Minibinder design against a Kocuria SLH domain-containing protein

The site on this SLH domain-containing protein from Kocuria mixes nonpolar side chains with charged residues and exposed loop backbone. A binder has to cover the nonpolar surface while compensating the polar groups it takes out of water. All structures and binding effects here are computed predictions, not experimental measurements.

Target sequence: MAAPLFKDVPDRTLYKSEIEWANKAGLLDGWRDGSFRPLTNISRCAMAAVFYRLSGEPYYVAPSTPSFPDAPVTHQFYKEIEWVRERGLLNGYTDGTFRPENNITRDATAALFYRAAGSPAHAAPFTSPFEDIRTTQQFYKEICWMAEKKAASDGKEVTISTGWADGTFRARSFTSRDAMAAFLFRFDKVV

Starting binder, 86 residues: SDDPSDPDSPAGIAARQQRYQEIFERNAERYRAAGADPNKKFADGGPNADKEQREELLRLLKRPNLSEQERRRLLEELQEQQQQQQ

Predicted complex (target, then binder):
């Protein structure tokens, strides 16, 4: 048998193929110790880098004056943070901060993917598909968009996020790296 | 192989990247045209986001039939959330 690409992603790992796809696509890197860390939550600044990489790292000169007081020009991902802001993909919080080191929540992840899809016209359902999501909740439309069946390029149907078996979406929970790999893989099939 | 219909070929990768750039630029134009303000309608989270996250994590910890692995993970997320507040 071939050695695993990552020491912590053996053959039985949930989302193994999506993880390996995301790595080969240059979207999600592993650590120097050979780990992928599939259950580690992913930060907001890492997501800025992911979407910059997804677009092919186009030539971009970030502004000399930071848009966010907590994301200065010296930040490792300063360029990517400013780039996603200019694209309306990650826009910061109402207090004017970006919070680059915070992990991204699942509802913010849904908003990010919806925006990255071009904010398509979408009639959110009258009844929530998730028992823990109210129709008036922030990002309800985007959450429902993530959960809708979509036609993939191979003619099959795909859903970017199905939530948990207990019928919950868990909007405020963090998004793990393995879940993000799965979301990216499915998203790439429908865009 | 340099086949654009093969998503893993160099041509397929380039075509996908160009499509994402086009979509992202249309989203940027929509935000600029609407006069978008990240502190209002298009924000990534409201003023109560941290409180709501903590309350959700605590609710999830109280659900019946939680596996030991799920409970451990939720406690770790709660600790991570609290560290983000520090």
């Amino acid at each position: 048998m071939a050695a695993p690409l990552f020491k912590d992603v053996p053959d039985r790992t949930l989302y193994k193929s999506e993880i390996e796809w995301a790595n080969k696509a240059g979207l999600l890197d592993g650590w120097r110790d050979g780990s992928f860390r599939p259950l580690t939550n992913i930060s907001r600044c890492a997501m800025a880098a992911v979407f910059y990489r997804l677009s092919g790292e186009p030539y971009y000169v970030a502004p000399s004056t930071p848009s966010f007081p907590d994301a200065p020009v010296t930040h490792q991902f300063y360029k990517e943070i400013e780039w996603v802001r200019e694209r309306g993909l990650l826009n910061g919080y109402t207090d004017g901060t970006f919070r680059p080191e915070n992990n991204i929540t699942r509802d913010a992840t849904a908003a990010l993917f919806y925006r990255a899809a071009g904010s398509p016209a979408h009639a959110a359902p009258f009844t929530s598909p998730f028992e823990d999501i109210r129709t008036t909740q922030q990002f309800y439309k985007e959450i429902c968009w993530m959960a809708e069946k979509k036609a993939a390029s191979d003619g099959k149907e795909v859903t970017i996020s199905t939530g948990w078996a207990d019928g919950t979406f868990r909007a405020r929970s963090f998004t793990s790296r393995d879940a993000m790999a799965a979301f990216l893989f499915r998203f790439d099939k429908v865009v | 192989s340099d086949d654009p219909s093969d998503p893993d070929s160099p041509a397929g990768i380039a075509a996908r990247q160009q499509r994402y750039q086009e979509i992202f630029e249309r989203n940027a134009e929509r935000y600029r045209a609407a006069g978008a303000d990240p502190n209002k309608k298009f924000a990534d989270g409201g003023p109560n986001a941290d409180k709501e996250q903590r309350e959700e994590l605590l609710r999830l910890l109280k659900r019946p039939n939680l596996s030991e692995q799920e409970r451990r993970r939720l406690l770790e997320e709660l600790q991570e959330q609290q560290q983000q507040q520090q």

Each step modifies the reference, the best design so far, and is compared with it. Substituted positions always belong to the binder, and the residues they contact belong to the target.

1. N27L+D37N. In helix 1, Asn27 hydrogen-bonds to Ser119 and the backbone of Arg87 and Gly88; Asp37, in a loop, has no lasting contact. The variant's affinity is estimated to be close to that of the reference, which stays. Leu27 rests against Arg87, Leu89 and Arg115, so nonpolar contact may offset the lost hydrogen bonds.

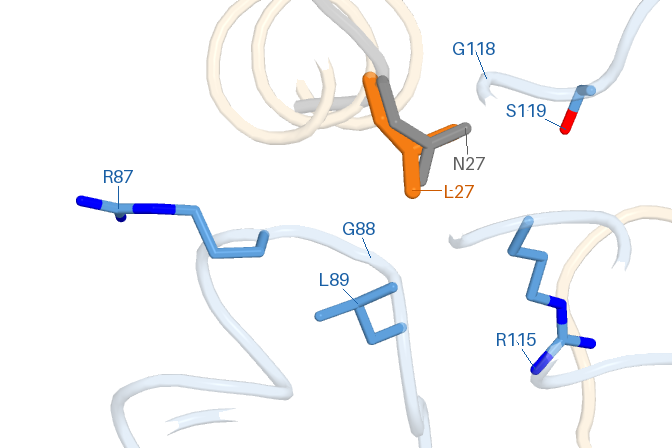
N27L near target Arg87, Leu89 and Arg115, with the old side chain gray, the new one orange and target residues blue. Only one of the repeated predictions is pictured each time, with dashes for its possible hydrogen bonds; the discussion ignores those that don't recur across predictions.

2. Q17E+Y31K. Along helix 1, Gln17 lies against Ser55 and Gly56, and Tyr31 against Gly88 and Asn91. Per the model, the pair probably leaves recognition intact, and it is not adopted. Glu17 keeps the same partners. Lys31 hydrogen-bonds to Asn91 and the Arg85 backbone, a gain perhaps cancelled by that arginine's positive charge.

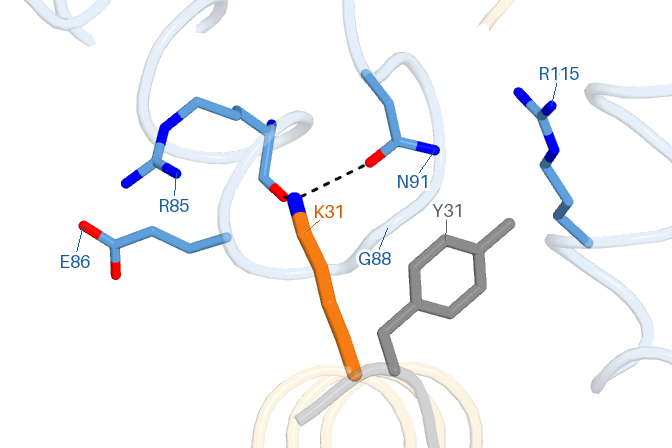
Y31K with target Arg85, Gly88 and Asn91.

3. R16M+Q17R+L57I+R63L. Arg16 grazes Asp188, Gln17 meets Ser55 and Gly56, Leu57 grazes Ser173, and Arg63 forms salt bridges with Glu131 and Asp166. The predicted effect on binding is unfavorable. Met16 meets Leu54 and Asp188, and Arg17 reaches the Ala25 backbone, but Ile57 loses contact and Leu63 cannot pair with the acids. The lost charge pairing is one plausible cause.

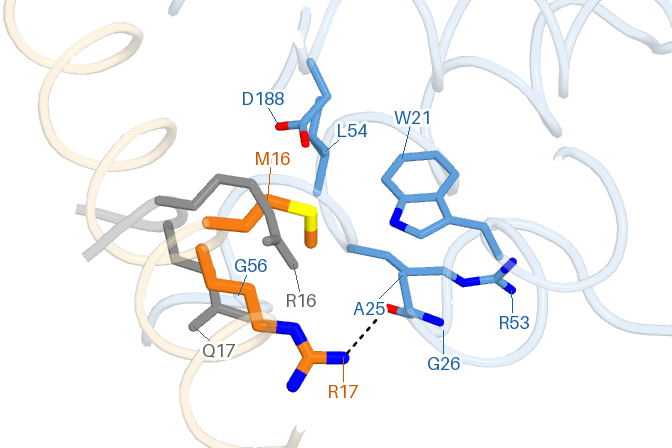
Q17R and R16M with target Ala25, Leu54, Gly56 and Asp188.

4. P38A+Q53R. Pro38 in helix 2 has no stable partner; Gln53 in helix 3 lies against Arg172 and Phe174 and bonds to the Arg172 backbone. The pair likely leaves modelled complex formation unaffected, and the reference stands. Ala38 also stays clear, while Arg53 reproduces the glutamine's contacts, which may explain the tolerance.

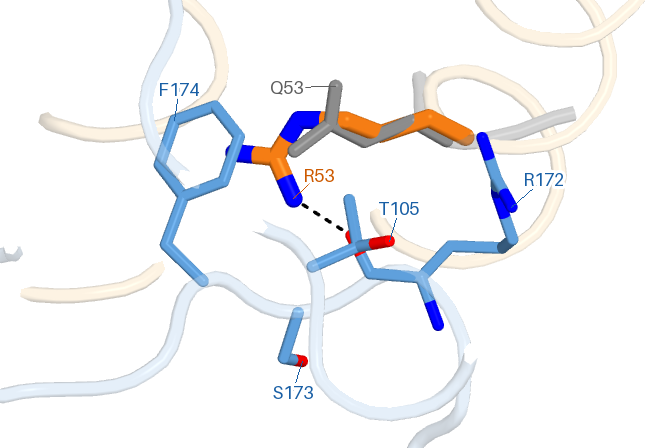
Q53R with target Arg172 and Phe174.

5. F24W+P38N+E77I+Q84L. Phe24 sits among Phe51, Trp83, Leu89 and Ala116, and Pro38 is unengaged. In helix 4, Glu77 and Gln84 touch Phe174 and bond to the backbone of Phe174 and Asn103, respectively. The set seems to diminish predicted affinity. Trp24 adds contacts, but Asn38, Ile77 and Leu84 hold none. Releasing helix 4 may be the cost, though the larger ring could also contribute.

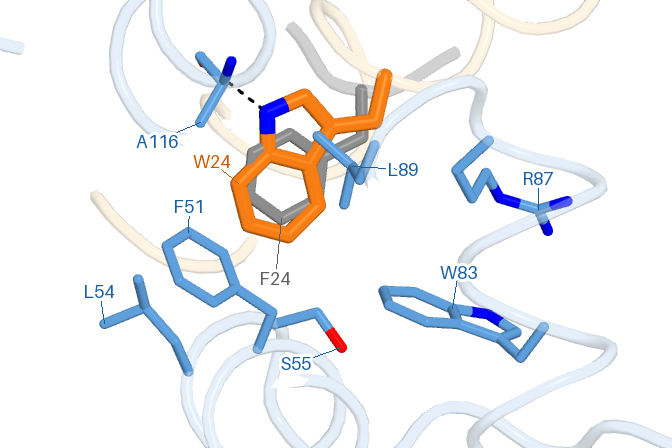
F24W among target Phe51, Trp83, Leu89 and Ala116.

6. Q17H+L60F. Gln17 touches Ser55 and Gly56, while Leu60 in helix 3 touches Arg170. Affinity is estimated to be higher, and this variant becomes the reference. His17 keeps the same neighbors, whereas Phe60 spreads across Asp132, Thr168 and Arg170. A flat ring plausibly suits the arginine and its surroundings, but neither substitution is tested alone, and new salt bridges also appear elsewhere.

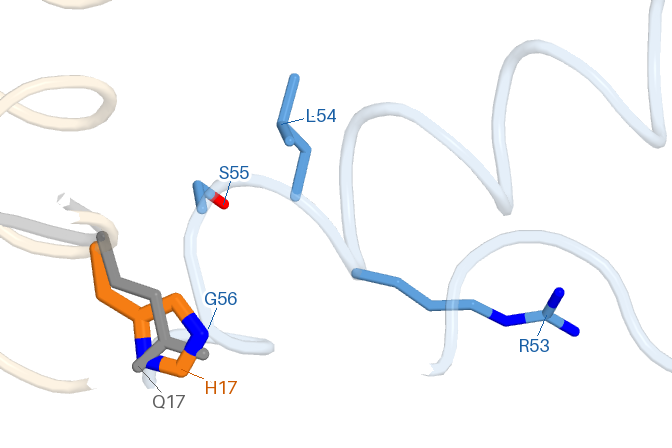
Q17H with target Ser55 and Gly56.

7. D44N+Q53R+L57K+F60D. Loop residue Asp44 pairs with Arg44 and Arg115 and bonds to the backbone of Asn91 and Gly92. Gln53 meets Arg172 and Phe174, Leu57 grazes Ser173, and Phe60 covers Asp132, Thr168 and Arg170. Per the model, the set probably impairs recognition severely. Neutral Asn44 loses the salt bridges, Arg53 and Lys57 bring positive charge near Arg172, and Asp60 disengages. Since Arg53 is tolerated in step 4, the other changes are likelier causes.

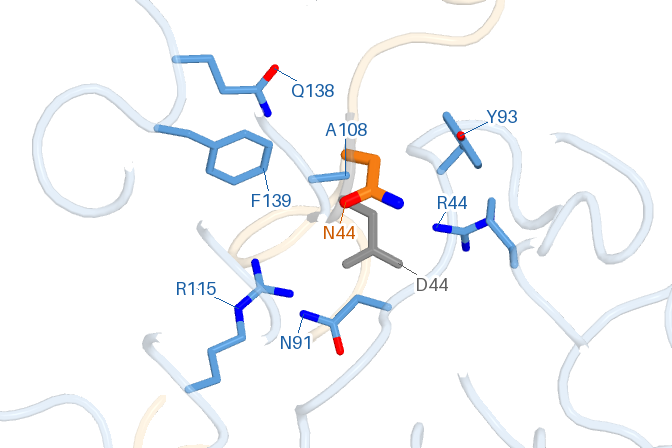
D44N with target Arg44, Asn91, Tyr93 and Arg115.

8. R16H+N27D+A43F+E56S. Arg16 grazes Ala25 and Asp188, and Asn27 bonds to Arg87, Gly88 and Ser119. Ala43 bonds through its backbone to Arg115, and Glu56 to the backbone of Ala171 and Arg172. The computed effect on binding is unfavorable. His16 bonds to Asp188 and Phe43 gains Tyr93 and Thr94, but Asp27 and Ser56 give up their hydrogen bonds, which may outweigh those gains.

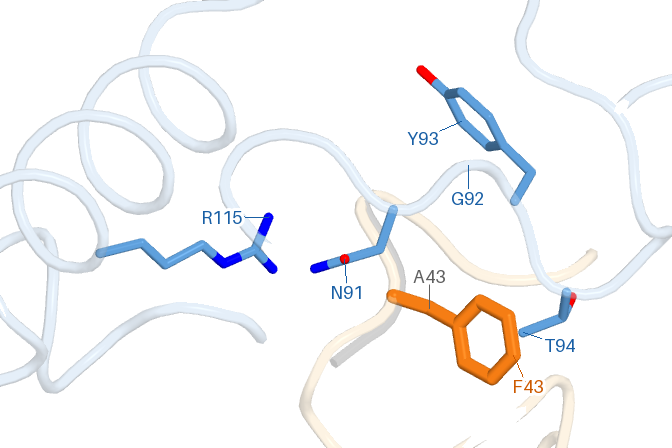
A43F with target Tyr93, Thr94 and Arg115.

9. Y31L+D44I. Tyr31 covers Gly88 and Asn91, and Asp44 bridges Arg44 and Arg115. In the model, the pair likely disfavors complex formation. Leu31 only skims the surface, and Ile44 turns to Tyr93, Ala108 and Phe139. Nonpolar contact appears a poor replacement for the aspartate's polar network, although losing the tyrosine may matter too.

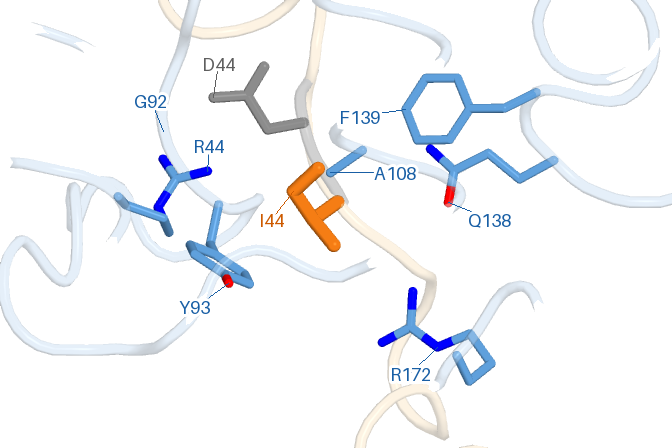
D44I with target Arg44, Tyr93, Ala108 and Phe139.

10. H17V+Q53N. His17 rests on Ser55 and Gly56, and Gln53 on Arg172 and Phe174. The pair seems to diminish computed affinity. Val17 retains only Gly56, and Asn53 hydrogen-bonds to Arg172 but leaves Phe174. Both side chains may be too short to span their sites.

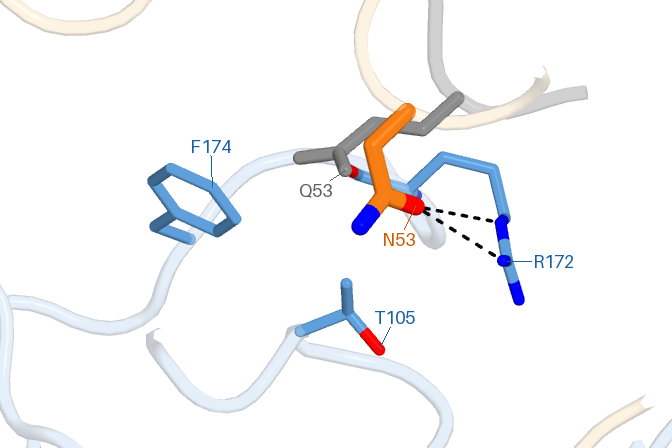
Q53N with target Thr105, Arg172 and Phe174.

11. I23M+F60V. Ile23 in helix 1 contacts Ala117 and Val191; Phe60 covers Asp132, Thr168 and Arg170. Affinity is estimated to be lower than that of the reference. Met23 trades Ala117 for Phe187, and Val60 scarcely reaches Arg170. This fits a need for bulk at position 60 without isolating it.

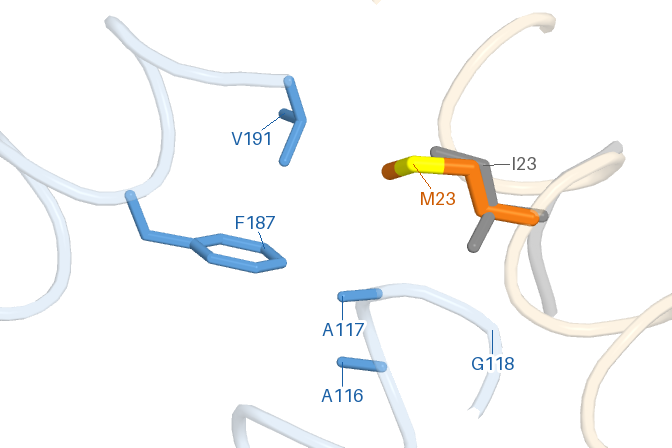
I23M with target Ala117, Phe187 and Val191.

12. G45I+E70L. Loop residue Gly45 bonds backbone to backbone with Thr94, and Glu70 in helix 4 pairs with Arg170. Per the model, recognition is probably greatly impaired. Ile45 keeps the backbone bond and touches Tyr93, but binder Phe42 loses its backbone bonds to Asn91 and Arg115. Leu70 touches Arg170 without balancing its charge. Loop distortion and the missing salt bridge could each contribute.

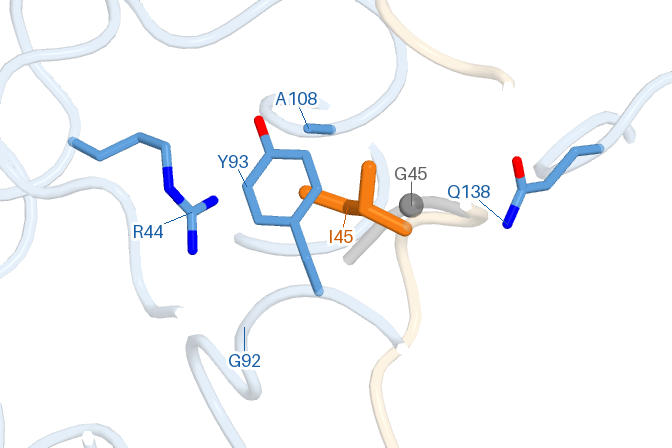
G45I with target Arg44, Gly92 and Tyr93.

13. I23Y+E70Q. Ile23 lies against Ala117 and Val191, and Glu70 pairs with Arg170. The expected effect on binding is unfavorable. Tyr23 keeps the same partners while Gln70 disengages, again suggesting that negative charge matters at position 70.

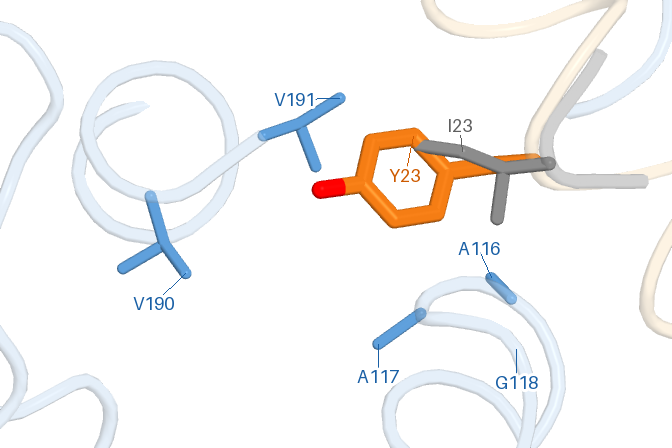
I23Y with target Ala117 and Val191.

14. N27F+P38A. Asn27 touches Arg115 and bonds to Arg87, Gly88 and Ser119; Pro38 has no partner. The pair likely favors complex formation in the model and becomes the reference. Phe27 lies across Gly88, Arg115, Gly118 and Ser119, where glycines may let a ring approach closely. Ala38 makes no contact, so the ring is the likelier contributor, though it is not tested alone.

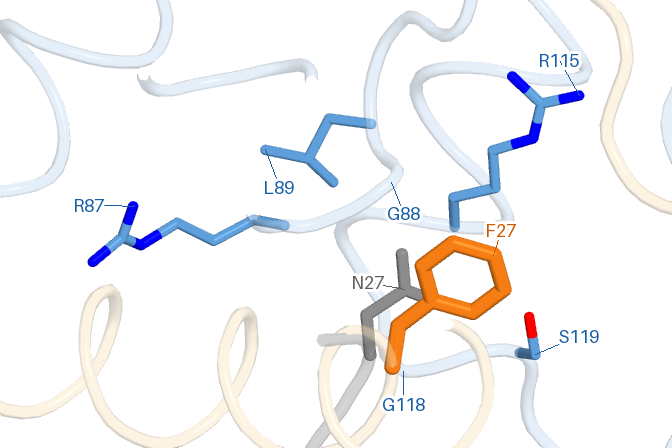
N27F with target Gly88, Arg115, Gly118 and Ser119.

15. R30L+N39S+K51Q+R59E. Arg30 in helix 1 bonds to the Ser119 backbone, Asn39 in helix 2 grazes Asn91, Tyr93 and Thr94, and Lys51 and Arg59 in helix 3 have no lasting contact. The set seems to enhance predicted affinity and is carried forward. Leu30 and Ser39 only brush the target, and Gln51 and Glu59 stay clear, so contacts do not explain the gain. Reduced positive charge may suit this arginine-rich site.

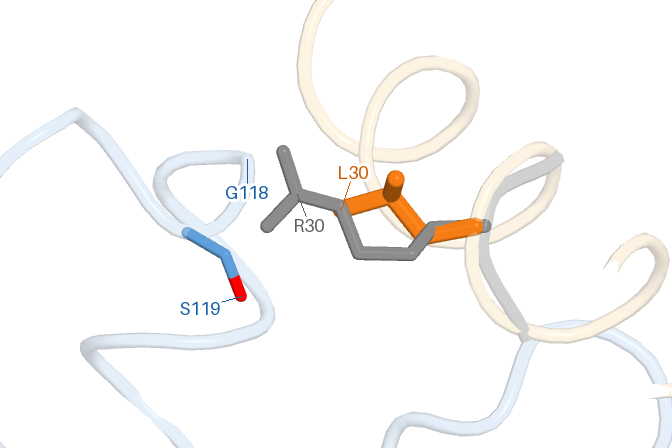
R30L with target Gly118 and Ser119.

The best design combines steps 6, 14 and 15 as Q17H+N27F+R30L+P38A+N39S+K51Q+R59E+L60F. It is predicted to bind far better than the start, and its interface is modelled with confidence.

Final sequence: SDDPSDPDSPAGIAARHQRYQEIFERFAELYRAAGADASKKFADGGPNADQEQREELLEFLKRPNLSEQERRRLLEELQEQQQQQQ

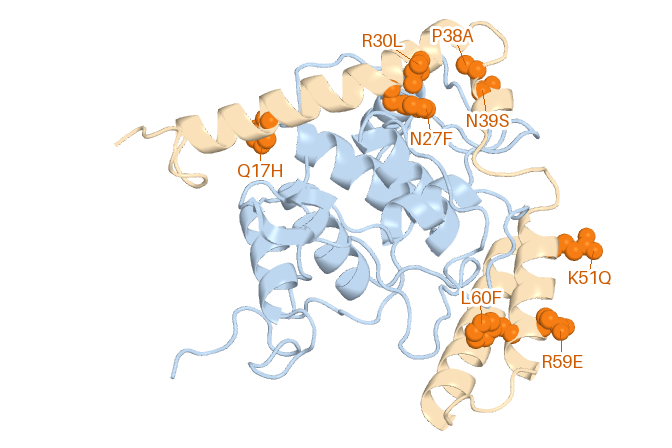
The final complex, with the target pale blue, the binder pale orange and side chains that differ from the start as orange spheres.

The predictions favor a nonpolar face on binder helix 1: Tyr20 and Ile23 beside target Val191, Phe24 among target Phe51, Trp83 and Leu89, and Phe27 over target Gly88 and Arg115. They also favor an aromatic ring at binder position 60 against target Arg170, and enough length at binder position 53 to reach target Phe174.

On the polar side, the favored designs keep binder Asp44 between target Arg44 and Arg115, with binder Gly45 beside it. They pair binder Glu70 with target Arg170 and binder Arg63 with target Glu131, and retain binder Glu77 and Gln84 as hydrogen-bond partners for target backbone. The predictions argue against neutralizing those charges, crowding the loop, shortening side chains that span a site, or adding positive charge near target arginines. Because every step changes several residues, each of these preferences remains an inference.